User: The target is a bacterial protein of the WbqC family, and the binder is a nanobody.

Target sequence: MKGAIMQPYFLPYIGYFQLISAVDVFVIYDNIKYTKKGWINRNRMLSNGGDVLFSIPIKKDSDSLDVVQRKLSVDFDRAKLLNQLKGAYLKASNFDSAYRLVEKILHFDNDNLFFFIFNSVKEICAYLDIETDIKISSEIGINHRLKSQEKVIAICKEIGVNCYINSMGGVELYSSSEFKKYDIELNFLRTNISPYPQGGVNFVSHLSIIDLLMHCDKEMVKSKLKDYSLVDAKLC

Starting nanobody: DVQLVESGGGLVQPGGSLRLSCAASESIGMGEYDAWYRQGPGEQRELVAVIIFDGGIKYADSVKGRFTISRDNAKNMVYLLMSNLRPEDTAVYYCNRNGGGPWGQGTQVTVSS

Where does the nanobody sit?

Model: Its CDR1 and CDR2 loops meet a surface of target loops and helices that includes Tyr9, Trp39, His206 and the stretch from Met168 to Leu173. Numbering runs sequentially along each chain, without an antibody scheme. All structures and binding effects here are computed predictions, with no experimental measurement behind them.

User: What happens to the nanobody with isoleucine in place of Phe53 and aspartate in place of Gly100?

Model: Predicted affinity falls. Phe53, in CDR2, rests against the target's Tyr9 and Trp39, while Gly100, in CDR3, only grazes the target's Arg190. The model cannot place this design reliably, so its new contacts are unknown. Losing a flat ring between aromatic partners may hurt, though the aspartate could also be responsible.

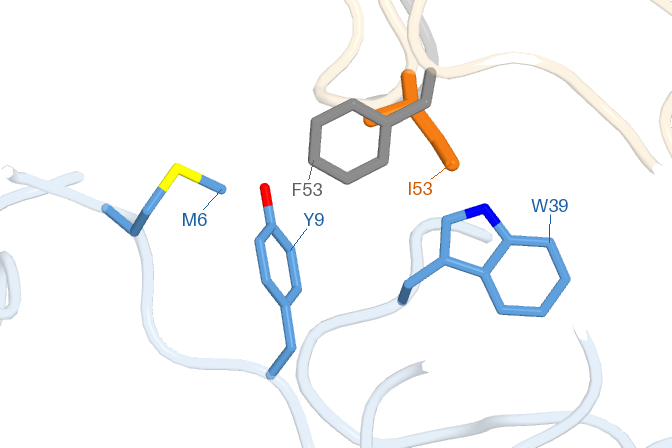
Isoleucine in place of Phe53, overlaid on the earlier pose near the target's Met6, Tyr9 and Trp39, with the old side chain gray, the new one orange and target residues blue. Each close-up shows one of several predicted models, with close polar atoms joined by dashes; the text follows the consensus of the predictions, so the two can differ.

User: How about phenylalanine in place of Tyr33 and valine in place of Ile52?

Model: This design is a poorer predicted binder. In the parent sequence, the best design so far, Tyr33 of CDR1 lies along the target's Met168, Gly169, Val171 and Glu172 and hydrogen-bonds to that glutamate. Ile52 of CDR2 touches the target's Gly169. The mutations remove a hydroxyl and a methyl group, and either might matter, but no dependable pose emerges to tell.

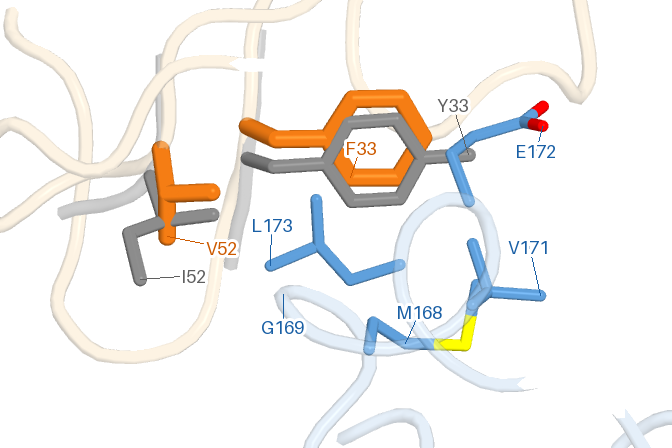
Phenylalanine in place of Tyr33 and valine in place of Ile52, by the target's Met168, Gly169, Glu172 and Leu173.

User: And alanine in place of Gly29, with valine in place of Glu32?

Model: The predicted effect is negative. Within CDR1, Gly29 just brushes the target's Tyr13 and His206, while Glu32 leans on that histidine and hydrogen-bonds to it. Valine's side chain cannot make that bond, a possible cost, although the new placement is uncertain.

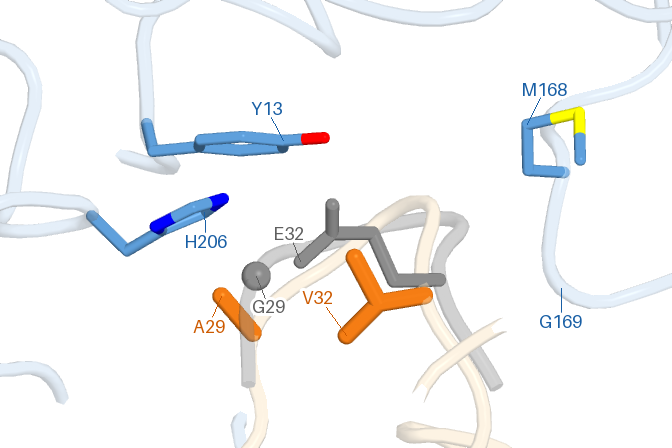
Valine in place of Glu32 and alanine in place of Gly29, near the target's Tyr13 and His206.

User: What about threonine in place of both Gly29 and Ile52?

Model: Predicted affinity rises sharply, and this becomes the parent sequence. Thr29 settles against the target's His206, which glycine hardly reached. Thr52 keeps the contact with the target's Gly169 and adds Leu173. Elsewhere, the binder's Asp54 gains a backbone hydrogen bond with the target's Gln7, and framework Asn73 bonds to the backbone of the target's Lys37. Contacts with the target's Met168 are lost, as is a bond from the binder's Tyr37 to the target's Glu172. Small branched side chains may seat both loops better, but neither threonine can be credited alone.

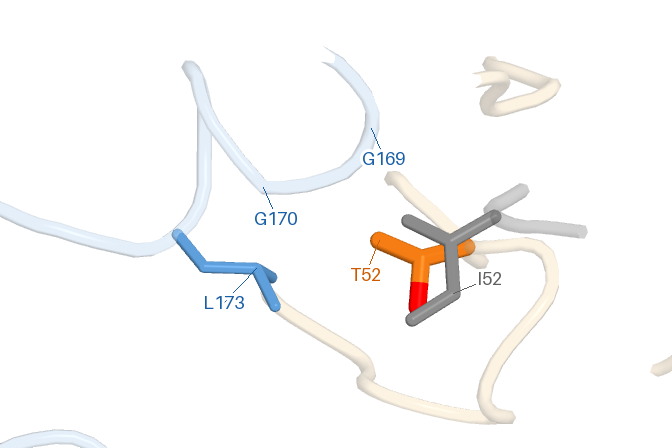
Threonine in place of Ile52, beside the target's Gly169, Gly170 and Leu173.

User: What does tryptophan in place of Phe53 do, alongside valine in place of Ile57?

Model: The design is much less likely to bind, by the model, and has no trustworthy pose. Tryptophan may be too bulky for Phe53's spot against the target's Tyr9 and Trp39. Ile57, in CDR2, only skims the target's Leu173, making it the less obvious suspect.

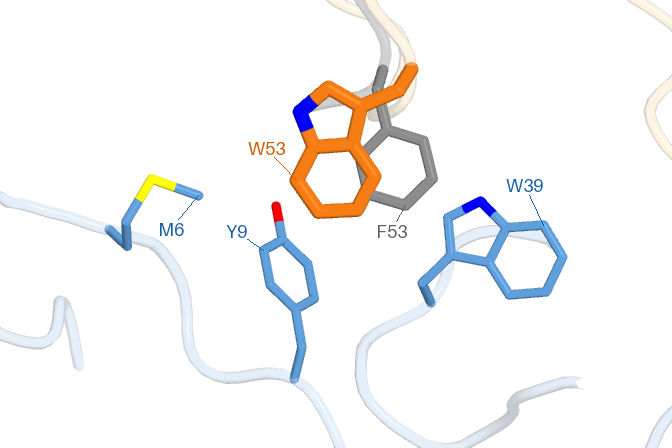
Tryptophan in place of Phe53, near the target's Met6, Tyr9 and Trp39.

User: Suppose there is arginine in place of Gly31 and leucine in place of Phe53?

Model: That is predicted to impair binding, and the nanobody adopts a different pose. Gly31 in CDR1 pairs backbone to backbone with the target's Gly169, whereas Arg31 makes backbone hydrogen bonds with the target's Gln7 and Tyr9. Leu53 meets the target's Gln7 instead of Tyr9 and Trp39. Both original anchors are gone, which may explain the decline.

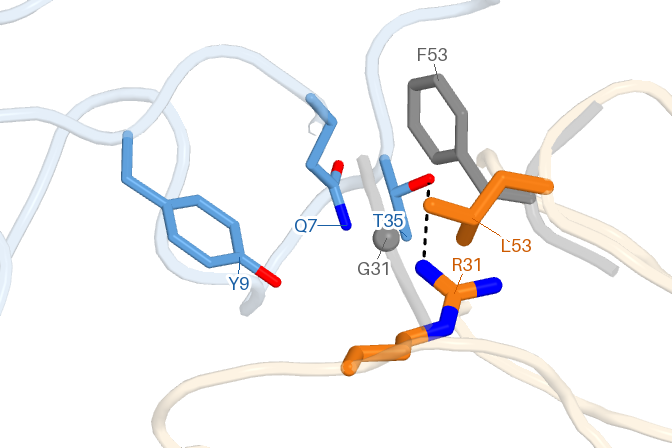
Arginine in place of Gly31 and leucine in place of Phe53, with the old binder overlaid on the new pose, near the target's Gln7, Tyr9 and Thr35.

User: And leucine in place of both Thr29 and Met30?

Model: Predicted affinity drops steeply. Thr29 lies against the target's His206, and Met30 reaches the target's Met6, Gly15 and Tyr16. Branched leucine may fit poorly where a flexible methionine threads in, or crowd the histidine, but the modelled arrangement is too uncertain to say.

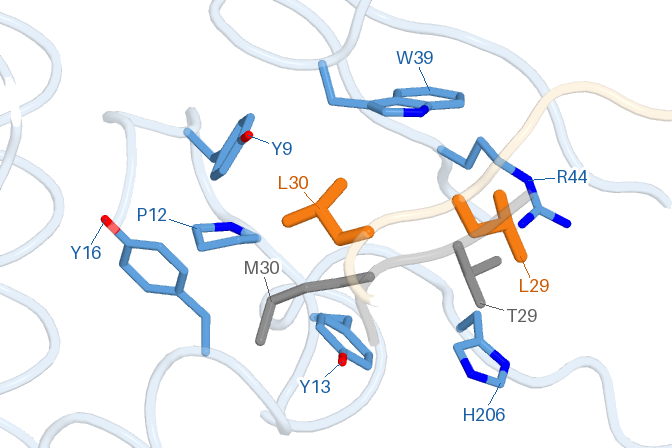
Leucine in place of Met30 and Thr29, near the target's Tyr9, Tyr13, Tyr16 and His206.

User: What of glycine in place of Thr29, with leucine in place of Thr52?

Model: It is a far poorer predicted binder, with no settled pose. Glycine leaves no side chain to meet the target's His206, and leucine puts a larger, wholly nonpolar group where Thr52 nestles against the target's Gly169 and Leu173.

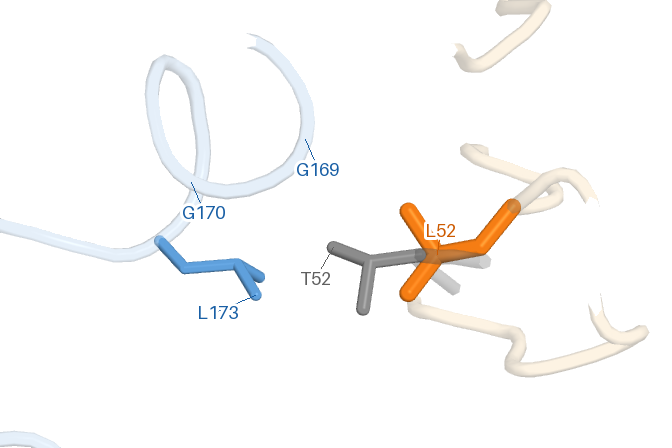
Leucine in place of Thr52, by the target's Gly169, Gly170 and Leu173.

User: How does alanine in place of Thr29 fare with glutamine in place of Asp54?

Model: The predicted effect is strongly negative. Alanine offers the target's His206 less surface. Asp54, in CDR2, hydrogen-bonds with the target's Tyr9 and, through backbone, Gln7, and glutamine is longer and uncharged. Without a reliable structure, the cause stays open.

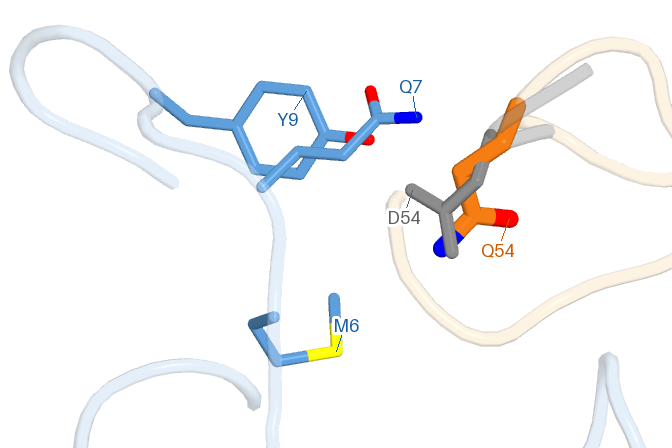
Glutamine in place of Asp54, near the target's Met6, Gln7 and Tyr9.

User: And serine in place of Thr29, with glutamine in place of Thr52?

Model: By the model, binding becomes much less likely, and the pose is unresolved. Serine lacks a methyl group that may help against the target's His206, while glutamine may be too long beside the target's Gly169 and Leu173. Every replacement of Thr29 so far fares badly, but each comes with a second mutation.

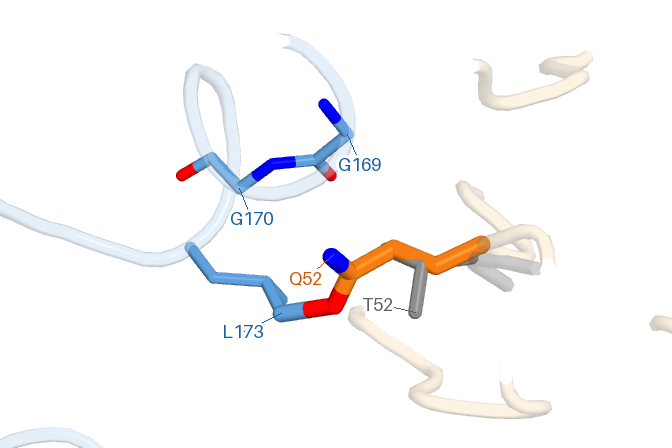
Glutamine in place of Thr52, next to the target's Gly169, Gly170 and Leu173.

User: What about tyrosine in place of both Glu32 and Val50?

Model: These mutations are predicted to impair binding severely. Glu32 now scarcely reaches the target's Gly169, while Val50 in CDR2 sits against the target's Glu172. A large ring might not fit in valine's space, though the model offers no firm placement to check.

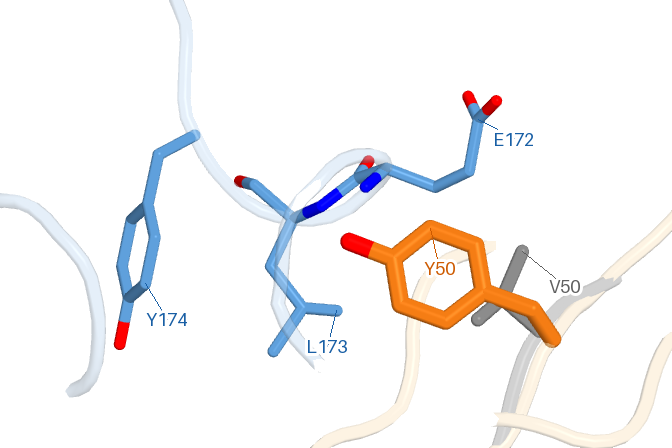
Tyrosine in place of Val50, overlaid on the earlier pose by the target's Glu172, Leu173 and Tyr174.

User: How about glutamate in place of Tyr33 and serine in place of Lys58?

Model: Predicted affinity falls a long way. Tyr33 covers the target's Gly169, Val171 and Glu172. Lys58, in CDR2, bonds to that glutamate's backbone and lies along the target's Leu173. No credible pose results, but adding a negative charge and removing a positive one near the target's Glu172 plausibly causes repulsion.

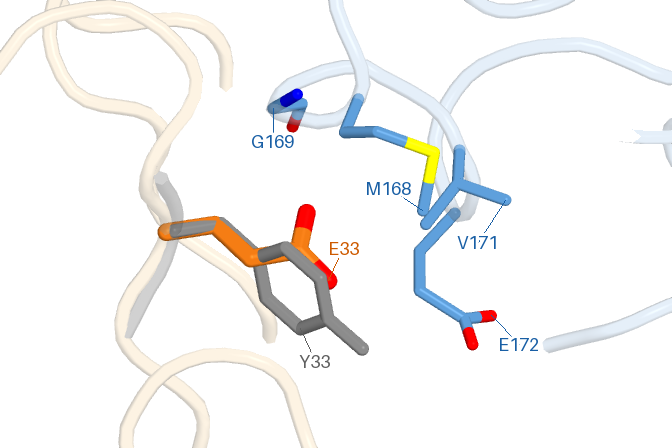
Glutamate in place of Tyr33, overlaid on the earlier pose near the target's Gly169, Val171 and Glu172.

User: And methionine in place of Phe53, with tryptophan in place of Ile57?

Model: This is a much poorer predicted binder, and its position is unclear. Methionine gives up the ring against the target's Tyr9 and Trp39, while tryptophan adds bulk where Ile57 hardly meets the target's Leu173. Either could be the problem.

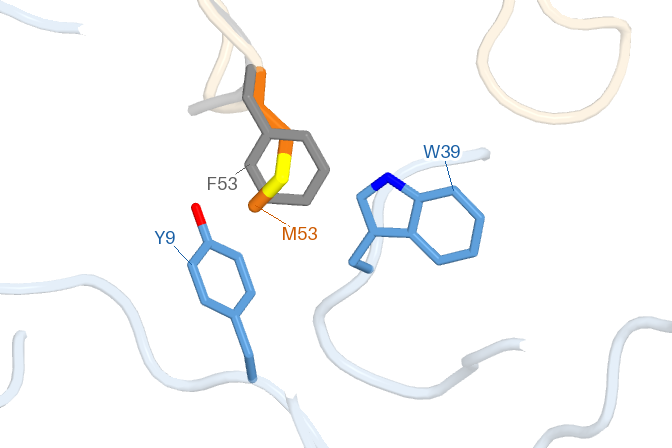
Methionine in place of Phe53, beside the target's Tyr9 and Trp39.

User: What follows from phenylalanine in place of Gly31 and glutamate in place of Asp54?

Model: The predicted effect is positive, and both mutations join the parent sequence. Phe31 keeps the backbone bond with the target's Gly169 and adds contact with Gly15 and Ser167, apparently filling space that glycine left empty. Glu54 retains the backbone bond with the target's Gln7 and trades the hydrogen bond to Tyr9 for close contact with Tyr9 and Met6. The binder's Met30 shifts from the target's Met6 and Gly15 to Tyr9, Pro12 and Tyr13, and Thr52 leaves the target's Gly169. Each mutation's share is unknown.

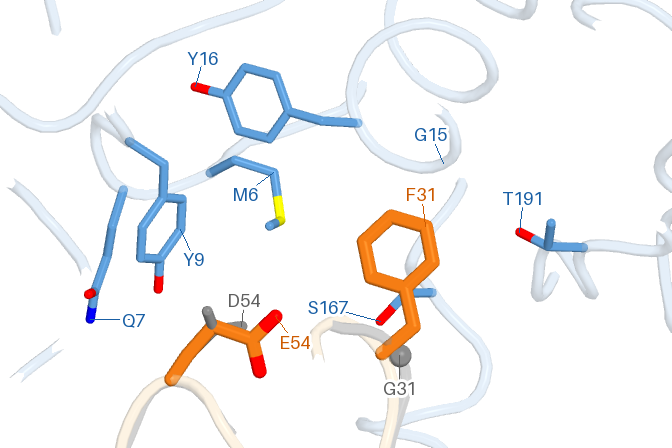
Phenylalanine in place of Gly31 and glutamate in place of Asp54, among the target's Met6, Gln7, Tyr9, Gly15 and Ser167.

User: And tryptophan in place of Ser27, with tyrosine in place of Gly56?

Model: The design is more likely to bind, by the model, and becomes the parent sequence. Ser27 in CDR1 only grazes the target's Arg44, whereas Trp27 lies against both Arg44 and Trp39, partners that suit a broad aromatic ring. Gly56 in CDR2 hardly reaches the target's Leu173, but Tyr56 rests on it and hydrogen-bonds to the target's Gln7. The binder's Phe31 and Asn73 add contacts with the target's Leu189 and Lys37, respectively, and Glu54 moves from the target's Met6 toward Gln7. Both rings probably help by widening the interface.

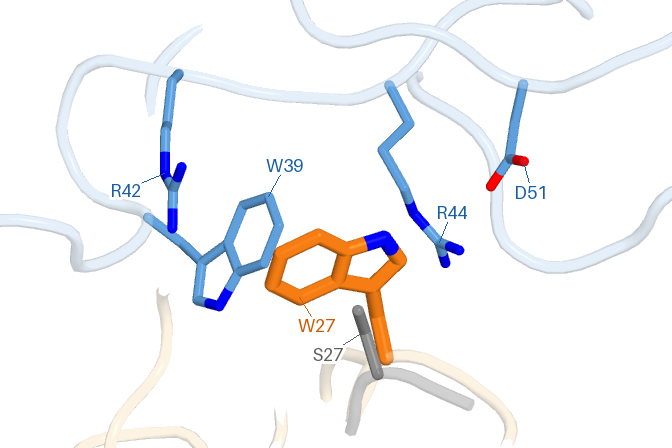
Tryptophan in place of Ser27, near the target's Trp39, Arg42, Arg44 and Asp51.

User: What about serine in place of Phe53 and asparagine in place of Tyr56?

Model: Predicted affinity falls sharply. Ser53 only brushes the target's Gln7 and Tyr9, losing Trp39. Asn56 gives up the target's Gln7 and Leu173 for a faint touch on Ser148. CDR1 loosens too, as Thr29 loses the target's His206 and Phe31 loses the target's Leu19 and Leu189. The two CDR2 rings may therefore brace the wider interface.

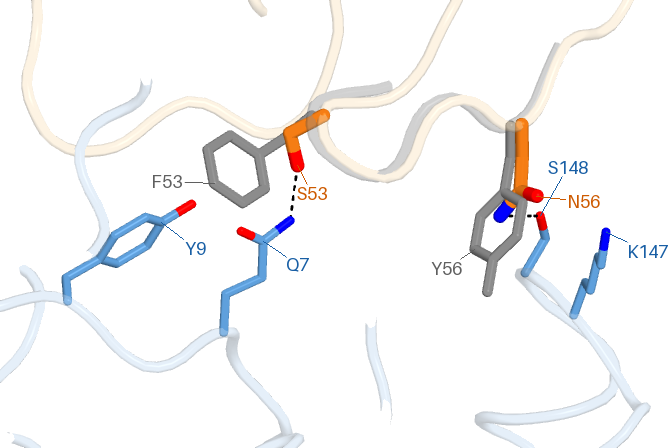
Asparagine in place of Tyr56 and serine in place of Phe53, with the old binder overlaid on the new pose, near the target's Gln7, Tyr9 and Ser148.

User: And histidine in place of Tyr56, with valine in place of Ile57?

Model: That is predicted to impair binding. His56 still rests on the target's Leu173 but makes no hydrogen bond to Gln7. Val57 skims that leucine just as isoleucine does, so the missing bond is the likelier explanation.

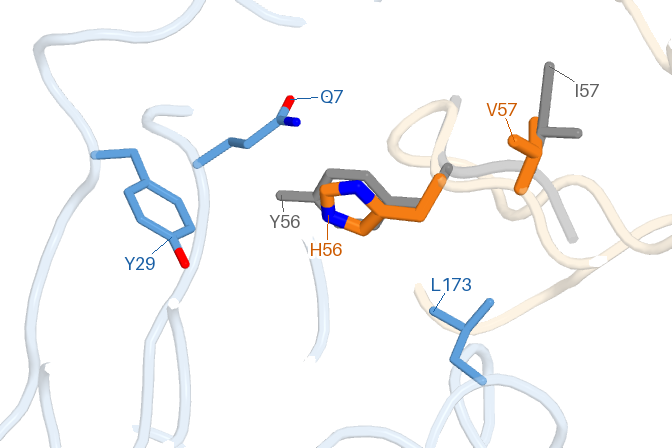
Histidine in place of Tyr56 and valine in place of Ile57, near the target's Gln7, Tyr29 and Leu173.

User: Which design comes out best overall?

Model: The one carrying Trp27, Thr29, Phe31, Thr52, Glu54 and Tyr56. It is a far better predicted binder than the start, with a confidently modelled interface.

Its sequence is: DVQLVESGGGLVQPGGSLRLSCAASEWITMFEYDAWYRQGPGEQRELVAVITFEGYIKYADSVKGRFTISRDNAKNMVYLLMSNLRPEDTAVYYCNRNGGGPWGQGTQVTVSS

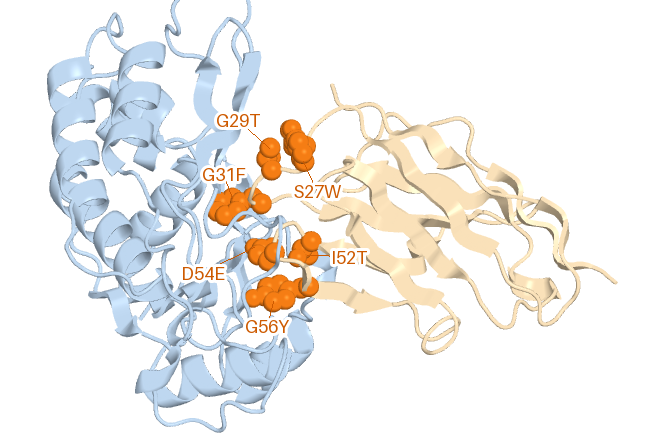
The whole final complex, with the target pale blue, the binder pale orange and side chains that differ from the start as orange spheres.

User: So what does this target want from a binder?

Model: The predictions favor aromatic rings spread across CDR1 and CDR2: Trp27 against the target's Trp39 and Arg44, Phe31 by its Gly15, Leu19, Ser167 and Leu189, Phe53 against its Tyr9 and Trp39, and Tyr56 spanning its Gln7 and Leu173. They favor compact threonines at binder positions 29 and 52, flexible Met30 among the target's tyrosines, and Glu54 beside its Gln7. The binder's Tyr33, Val50 and Lys58 hold the stretch around the target's Glu172.

They disfavor replacing Phe53 or either threonine, shortening Tyr56, and putting extra bulk or negative charge near the target's Glu172. Because the mutations come in pairs, each single-position preference remains an inference.